# Side-chain replacements in a nanobody against a DUF4325 domain-containing protein

Target, a DUF4325 domain-containing protein: MTKIELYNYTGDFAENKDIAKDLRINCIEPNIVNDSVQLDFNNITSATQSFIHALISNVIRINGVDVLDRLYFKNCNDQIKTIINIVVDYVQDGIFIDPEDM

Starting nanobody, numbered sequentially along the chain: QVQLQESGGGLVQAGGSLRLSCTTSGLTFSRSILSWFRQAPGEEREFVGAISISGGSTDYADSVKGRFTISRDNAKNTFYLQMNSLKTEDTAVYYCAASRNFFINDAGDYEYWGQGTQVTVSS

Predicted complex (target, then binder):
Amino acid sequence: MTKIELYNYTGDFAENKDIAKDLRINCIEPNIVNDSVQLDFNNITSATQSFIHALISNVIRINGVDVLDRLYFKNCNDQIKTIINIVVDYVQDGIFIDPEDM
Amino acid sequence: QVQLQESGGGLVQAGGSLRLSCTTSGLTFSRSILSWFRQAPGEEREFVGAISISGGSTDYADSVKGRFTISRDNAKNTFYLQMNSLKTEDTAVYYCAASRNFFINDAGDYEYWGQGTQVTVSS
Repeated sequence: MTKIELYNYTGDFAENKDIAKDLRINCIEPNIVNDSVQLDFNNITSATQSFIHALISNVIRINGVDVLDRLYFKNCNDQIKTIINIVVDYVQDGIFIDPEDM
Repeated sequence: QVQLQESGGGLVQAGGSLRLSCTTSGLTFSRSILSWFRQAPGEEREFVGAISISGGSTDYADSVKGRFTISRDNAKNTFYLQMNSLKTEDTAVYYCAASRNFFINDAGDYEYWGQGTQVTVSS
């Protein structure tokens, strides 16, 4: 299992979608094909929907919804859980709005 | 209905080992996460460890890493907590829990719980 501590990249406010994209391409995508990835939100007090979208939406779209059996979210507060659920629902409903995720 | 039942608890000396079992029934979801929690008297339930549905991925609390191992036998719908090098601070009621969600370490994220089994580690 690959474990990513998001605070080390974002500080307490996870908003920068360029950081999210770098984490997705360099840490999530290489490890999710044959292994699990854990995203640790310890010390993250808030996140934007654009950050979460950039972090996980293309992973789910490319690998299919079964990838959610290998993608885990640790130490999330209620706001962050709500945003993650919204993003997952949008991807499953086919709402894809970021051309860079192609 | 989903049911979880723990077994294997008891009294053990410090430095000893114990194996807990959690028998599951009614888990029909491909995304069930199976976890162990524990609760000492006067404390909140504490995450011990989790295992993915596939059984290939595990996560542990820092306090038990290297001493505890979670495994799963899908043919028996059972998962296990092997506890080695037990310490008096490991004394607690141990619970197995299951969730259909992908959030893993907060007791509030788990929908299904066993009744608990007591583990007592004596010095």

All structures and binding outcomes here were predicted by computation, and none was measured.

## S30H and D59L

Together, S30H in CDR1 and D59L in CDR2 were predicted to impair binding relative to the starting design, which remained the parent. Ser30 had only grazed target Asp69, whereas Asp59 had formed salt bridges with target Lys3 and Lys74. Leucine cannot pair with those charges, a plausible cost, but the candidate could not be placed reliably and neither replacement was tested alone.

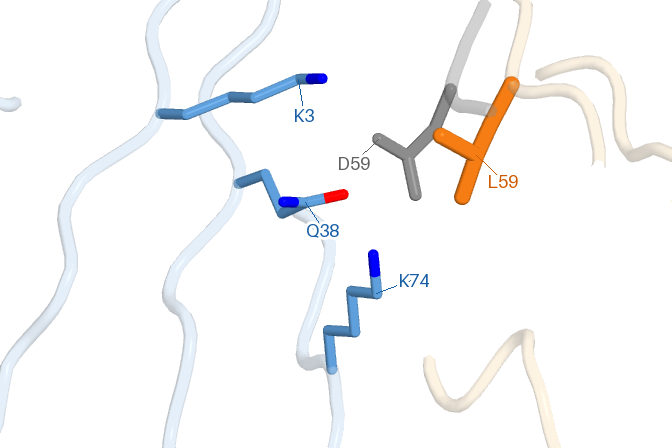
D59L near target Lys3, Gln38 and Lys74, with the old side chain gray, the new one orange and target residues blue. These views use one predicted model apiece and draw its polar contacts as dashes; the text counts only contacts that most of the models share.

## S52P and N105D

With S52P in CDR2 and N105D in CDR3, the modelled interface improved greatly, and this candidate became the parent. Pro52 packed on target Tyr72, as serine had. Asp105 kept a hydrogen bond to the backbone of target Asn75, gave up asparagine's other contacts with that residue, and packed against target Lys74. A negative charge may suit that lysine, although the credit belonged to the pair.

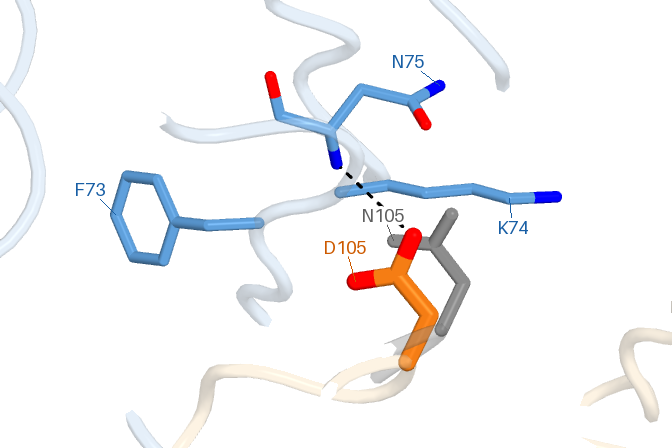
N105D beside target Phe73, Lys74 and Asn75.

## D105K

D105K made a far poorer predicted binder and was dropped. Aspartate had rested against target Lys74 and bonded to the Asn75 backbone; with lysine, no dependable binding geometry emerged. A long, positive side chain was probably unwelcome beside the target's own lysine.

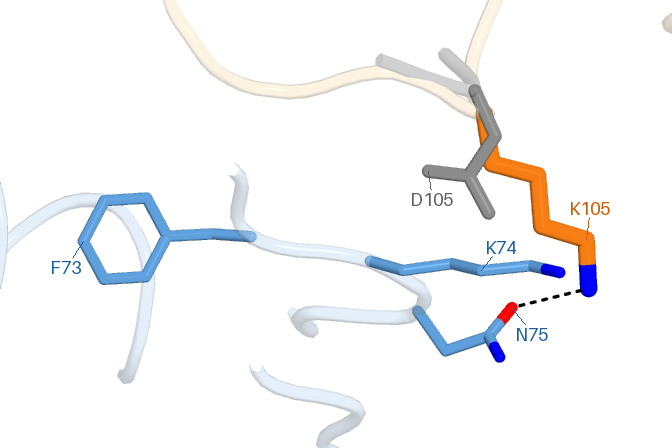
D105K with target Phe73, Lys74 and Asn75.

## S30Y and P52S

Combining S30Y with the reversion P52S was predicted to destabilize the complex severely, so the parent stayed. Tyr30 packed on target Val65, and Ser52 added a hydrogen bond to its packing on target Tyr72. Binder Ser57 traded target Met1 for Ser36 and Tyr72, while binder Arg31 and Ile104 lost their packing on target Asp69 and Lys74, respectively. This rearrangement may have cost more than the new contacts supplied.

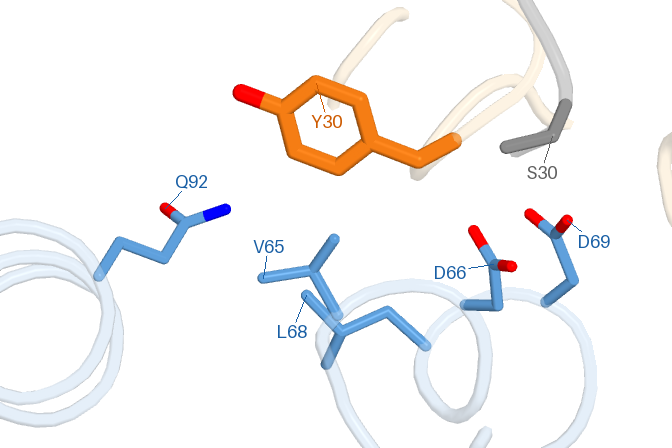
S30Y among target Val65, Leu68 and Asp69.

## D105Q

The D105Q candidate came out behind in the prediction and was set aside. Glutamine still packed on target Lys74 but lost the hydrogen bond to the Asn75 backbone. Since both asparagine and aspartate had made that bond, it seemed to need a short side chain; the lost charge may also have mattered.

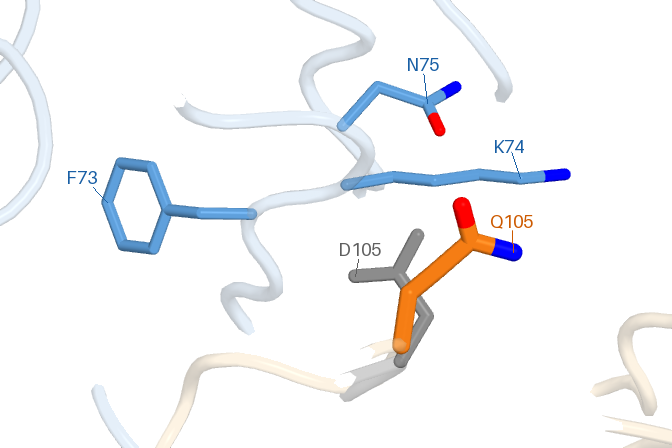
D105Q next to target Phe73, Lys74 and Asn75.

## F103L

F103L, in CDR3, was predicted to impair binding heavily and was rejected. Phe103 had nestled among target Phe73, Cys76, Lys81, Ile84 and Asn85, and the leucine candidate found no convincing placement. Hydrophobicity alone appeared insufficient here, perhaps because leucine lacks the ring's size and flat face.

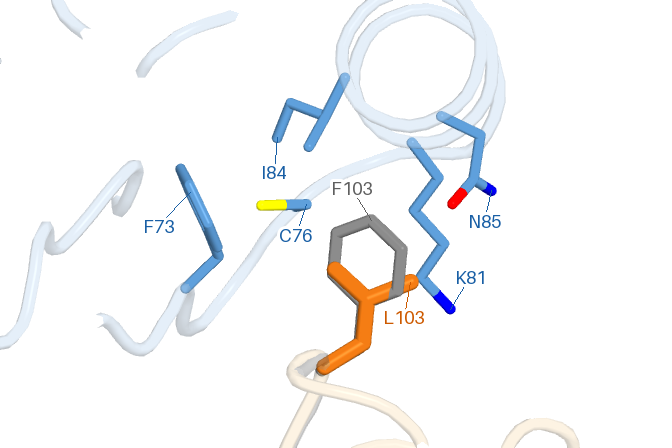
F103L amid target Phe73, Cys76, Lys81, Ile84 and Asn85.

## F102H and D106Y

The modelled interface deteriorated sharply with F102H and D106Y, both in CDR3, and neither was kept. His102 retained the backbone hydrogen bond and packing with target Phe73 and reached Leu68, bonding to its backbone, but lost phenylalanine's packing on Ile84 and Val88. Tyr106 merely brushed target Lys81, where aspartate had made a salt bridge. Either the lost hydrophobic contact or the lost charge pair could have been responsible.

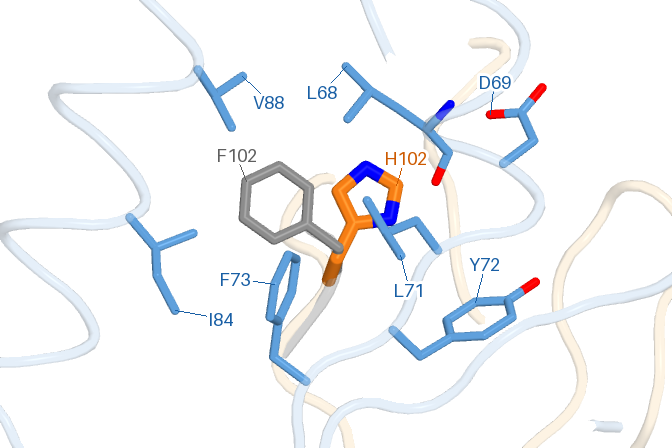
F102H near target Leu68, Phe73, Ile84 and Val88.

## G108R

G108R, in CDR3, was predicted to stabilize the complex and gave the next parent. Glycine had made no lasting contact, whereas arginine formed a salt bridge with target Asp78, which apparently outweighed its closeness to the positive target Lys81. Elsewhere, binder Pro52 gained packing on target Met1, and binder Thr58 gained a backbone hydrogen bond to target Lys3.

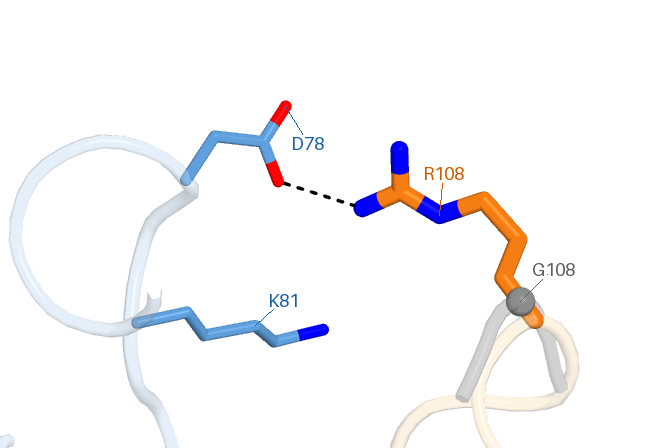
G108R with target Asp78 and Lys81.

## S30T, P52D, F103M and D105N

Carrying S30T, P52D, F103M and D105N, this candidate fell far behind in the prediction and was discarded. Thr30 lost the hydrogen bond serine had by then made to target Asp69. Asp52 bonded to target Ser36 in place of packing on Met1 and Tyr72. Met103 kept most of phenylalanine's neighbors but missed target Asn85, and Asn105 regained its contacts with target Asn75 while shedding the charge beside Lys74. No single cause could be separated.

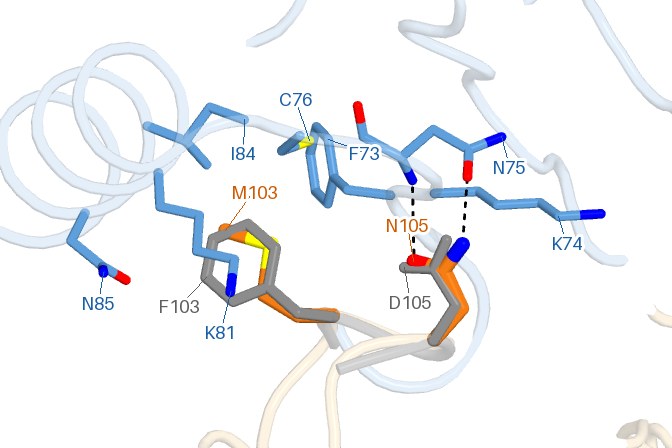
F103M and D105N with target Phe73, Lys74, Asn75, Lys81, Ile84 and Asn85.

## F103Q

F103Q gave a much poorer predicted binder, leaving the parent in place. As with leucine, the model could not settle on a bound arrangement. A flexible polar amide was probably a weak substitute for an aromatic ring against target Phe73, Cys76 and Ile84.

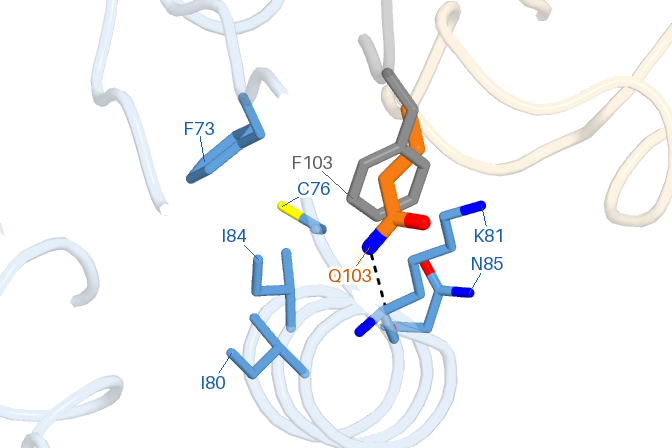
F103Q surrounded by target Phe73, Cys76, Lys81, Ile84 and Asn85.

## F102Y

Predicted binding was essentially unchanged by F102Y, and the parent kept phenylalanine. Tyrosine preserved the backbone bond with target Phe73 and the packing on Phe73, Ile84 and Val88, touched Leu68 instead of Tyr72, and added a hydrogen bond to Asn85. That bond brought no net benefit, suggesting that the ring did the useful work.

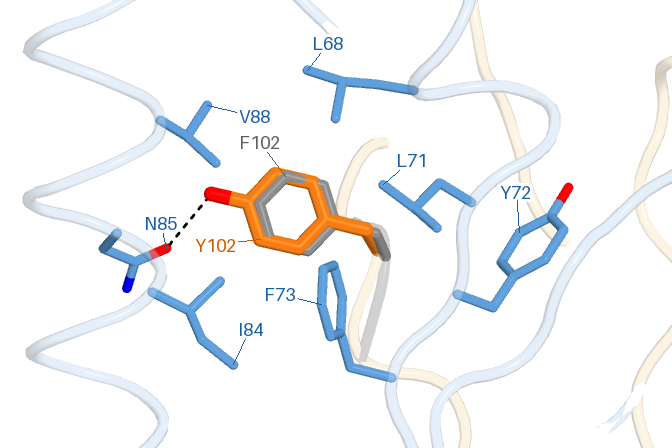
F102Y near target Leu68, Phe73, Ile84, Asn85 and Val88.

## I33T, G55S, F103G and I104T

I33T in CDR1, G55S in CDR2, and F103G and I104T in CDR3 were jointly predicted to destabilize the complex greatly, and none was retained. In the parent, Ile33 and Ile104 had packed on target Tyr72, Phe103 had filled its hydrophobic site, and Gly55 had skimmed target Ser36. The candidate had no trustworthy placement. Removing so much nonpolar surface was a likely cause, though individual effects stayed unresolved.

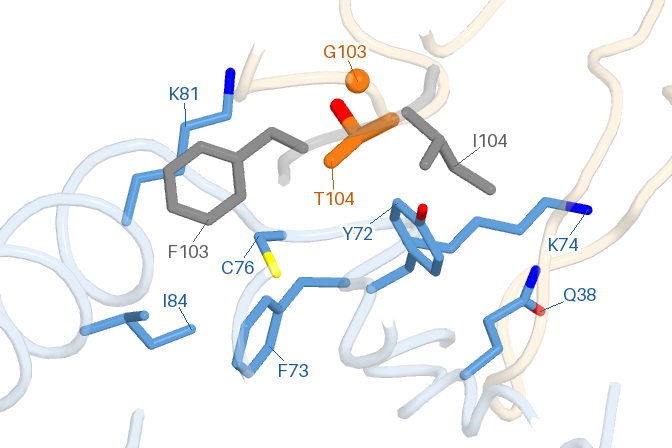
F103G and I104T, laid onto the parent's pose, with target Tyr72, Phe73, Lys74, Lys81 and Ile84.

## S57H

With S57H in CDR2, the modelled interface deteriorated, so serine stayed. Histidine packed on target Met1, which serine had hardly reached, and binder Asp109 gained packing on target Lys81. However, binder Pro52 lost Met1, and binder Thr58 lost its backbone bond to target Lys3. The bulky ring may have displaced its neighbors.

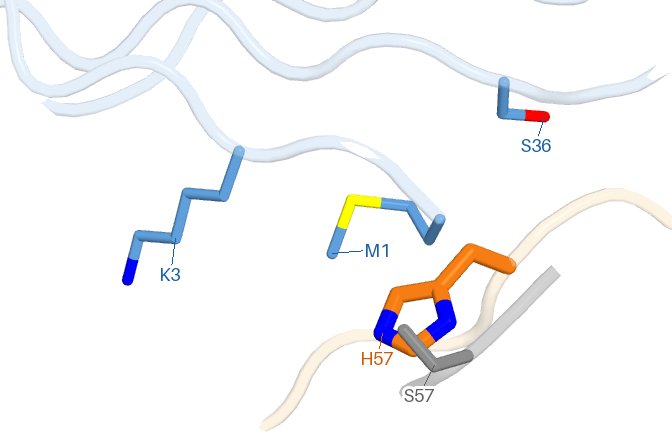
S57H beside target Met1, Lys3 and Ser36.

## P52G, G55S, S57A and I104L

The combination of P52G, G55S, S57A and I104L was predicted to improve binding and became the parent. Gly52 surrendered most of proline's packing, but Ser55 hydrogen-bonded to target Tyr72 and Ala57 packed on target Met1. Leu104 kept Tyr72 and the backbone bond with target Phe73, exchanging Lys74 for Gln38. Binder Asp59 also bonded to target Gln38, while binder Thr58 lost its bond to target Lys3 and framework Lys65 approached that like charge. Small CDR2 residues may have fitted well together, but no replacement was isolated.

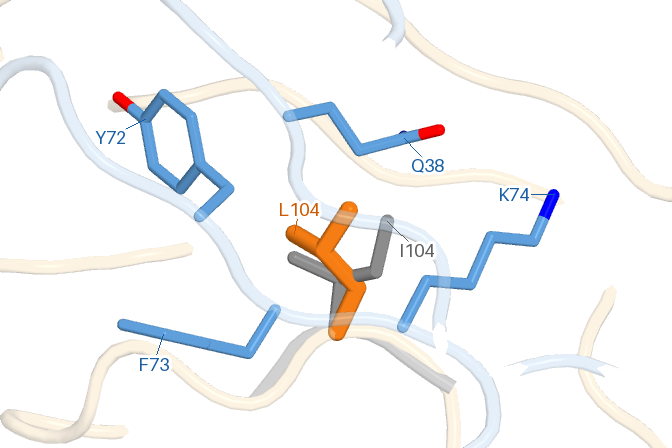
I104L with target Gln38, Tyr72, Phe73 and Lys74.

## S55T and R108L

S55T with R108L produced a poorer predicted binder, and the parent was kept. Thr55 preserved the hydrogen bond to target Tyr72 and added packing on target Arg70. Leu108 made no persistent contact, forfeiting the salt bridge to target Asp78. That loss was the likelier cause, given the earlier gain from G108R alone.

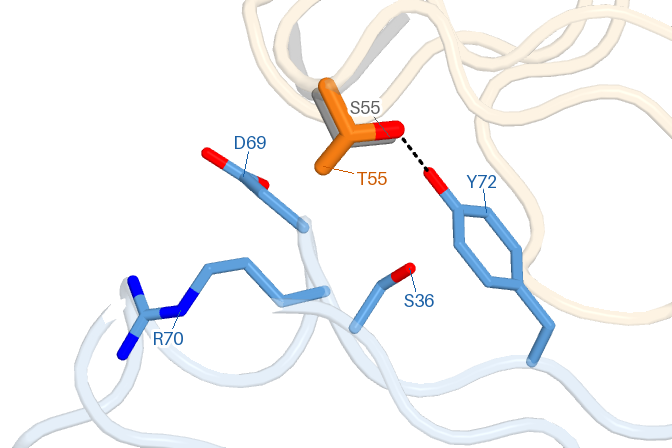
S55T near target Ser36, Asp69, Arg70 and Tyr72.

## S32T and L104I

S32T in CDR1, paired with the reversion L104I, came out ahead in the prediction and became the parent. Neither serine nor threonine at binder position 32 held a contact with the target. Ile104, like leucine, packed on target Gln38 and Tyr72 and kept the backbone bond with Phe73. The contacts did not explain the gain.

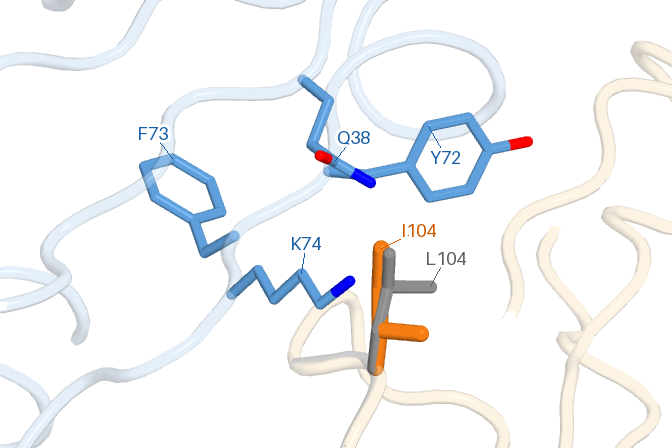
L104I beside target Gln38, Tyr72, Phe73 and Lys74.

## D106E

D106E was predicted to impair binding and was not adopted. Glutamate maintained the salt bridge with target Lys81 and escaped aspartate's proximity to the negative target Asp78, yet binder Asp109 lost its packing on Lys81. The longer side chain may have disturbed how these binder residues shared the lysine.

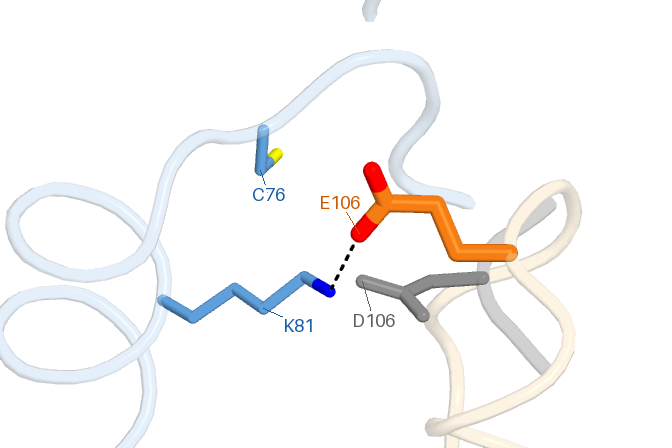
D106E with target Cys76 and Lys81.

## D109E

D109E, in CDR3, left the modelled interface about as good as before, and aspartate was retained. Both acids packed on target Lys81 and formed a salt bridge with it, so this position seemed to tolerate the extra length.

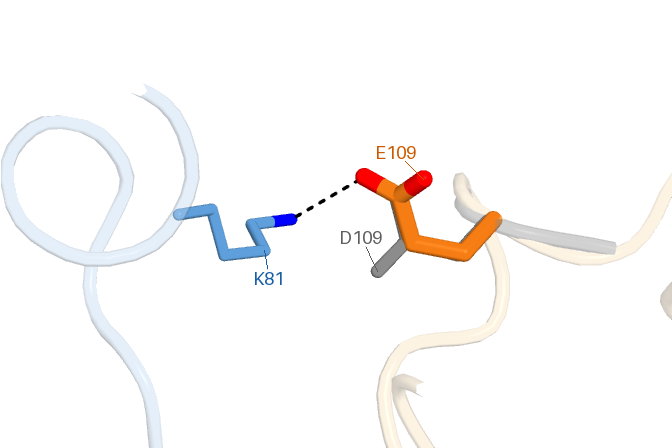
D109E next to target Lys81.

## The resulting design and the target's preferences

The best design was the parent obtained with S32T and L104I. It differed from the start by S32T, S52G, G55S, S57A, N105D and G108R, and was a far better predicted binder, with a confidently modelled interface.

Final sequence: QVQLQESGGGLVQAGGSLRLSCTTSGLTFSRTILSWFRQAPGEEREFVGAIGISSGATDYADSVKGRFTISRDNAKNTFYLQMNSLKTEDTAVYYCAASRNFFIDDARDYEYWGQGTQVTVSS

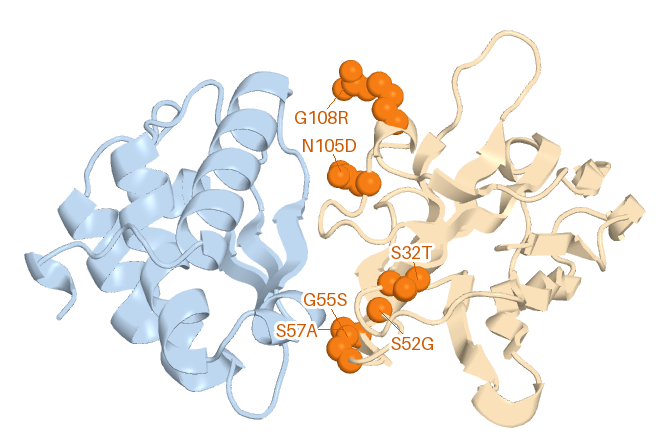
The final complex, with the target pale blue, the binder pale orange and side chains that differ from the start as orange spheres.

The predictions favored an aromatic core in CDR3: Phe or Tyr at binder position 102 against target Phe73, Ile84 and Val88, and Phe at 103, where every candidate with a substitute fared much worse. Binder residues 102 and 104 paired their backbones with target Phe73, while Ile33 and Ile104 supplied nonpolar packing on target Tyr72.

Around that core, the predictions favored complementary charges: binder Asp59 facing target Lys3 and Lys74, a short Asp105 beside target Lys74 and Asn75, Asp106 and either acid at 109 for target Lys81, and Arg108 for target Asp78. In CDR2 they favored small residues as a group, with Ser55 bonding to target Tyr72 and Ala57 touching target Met1.

The changes to avoid, by these predictions, were losing the ring at binder position 103, lengthening 105 or 106, placing a positive charge at 105, and introducing bulky histidine at 57.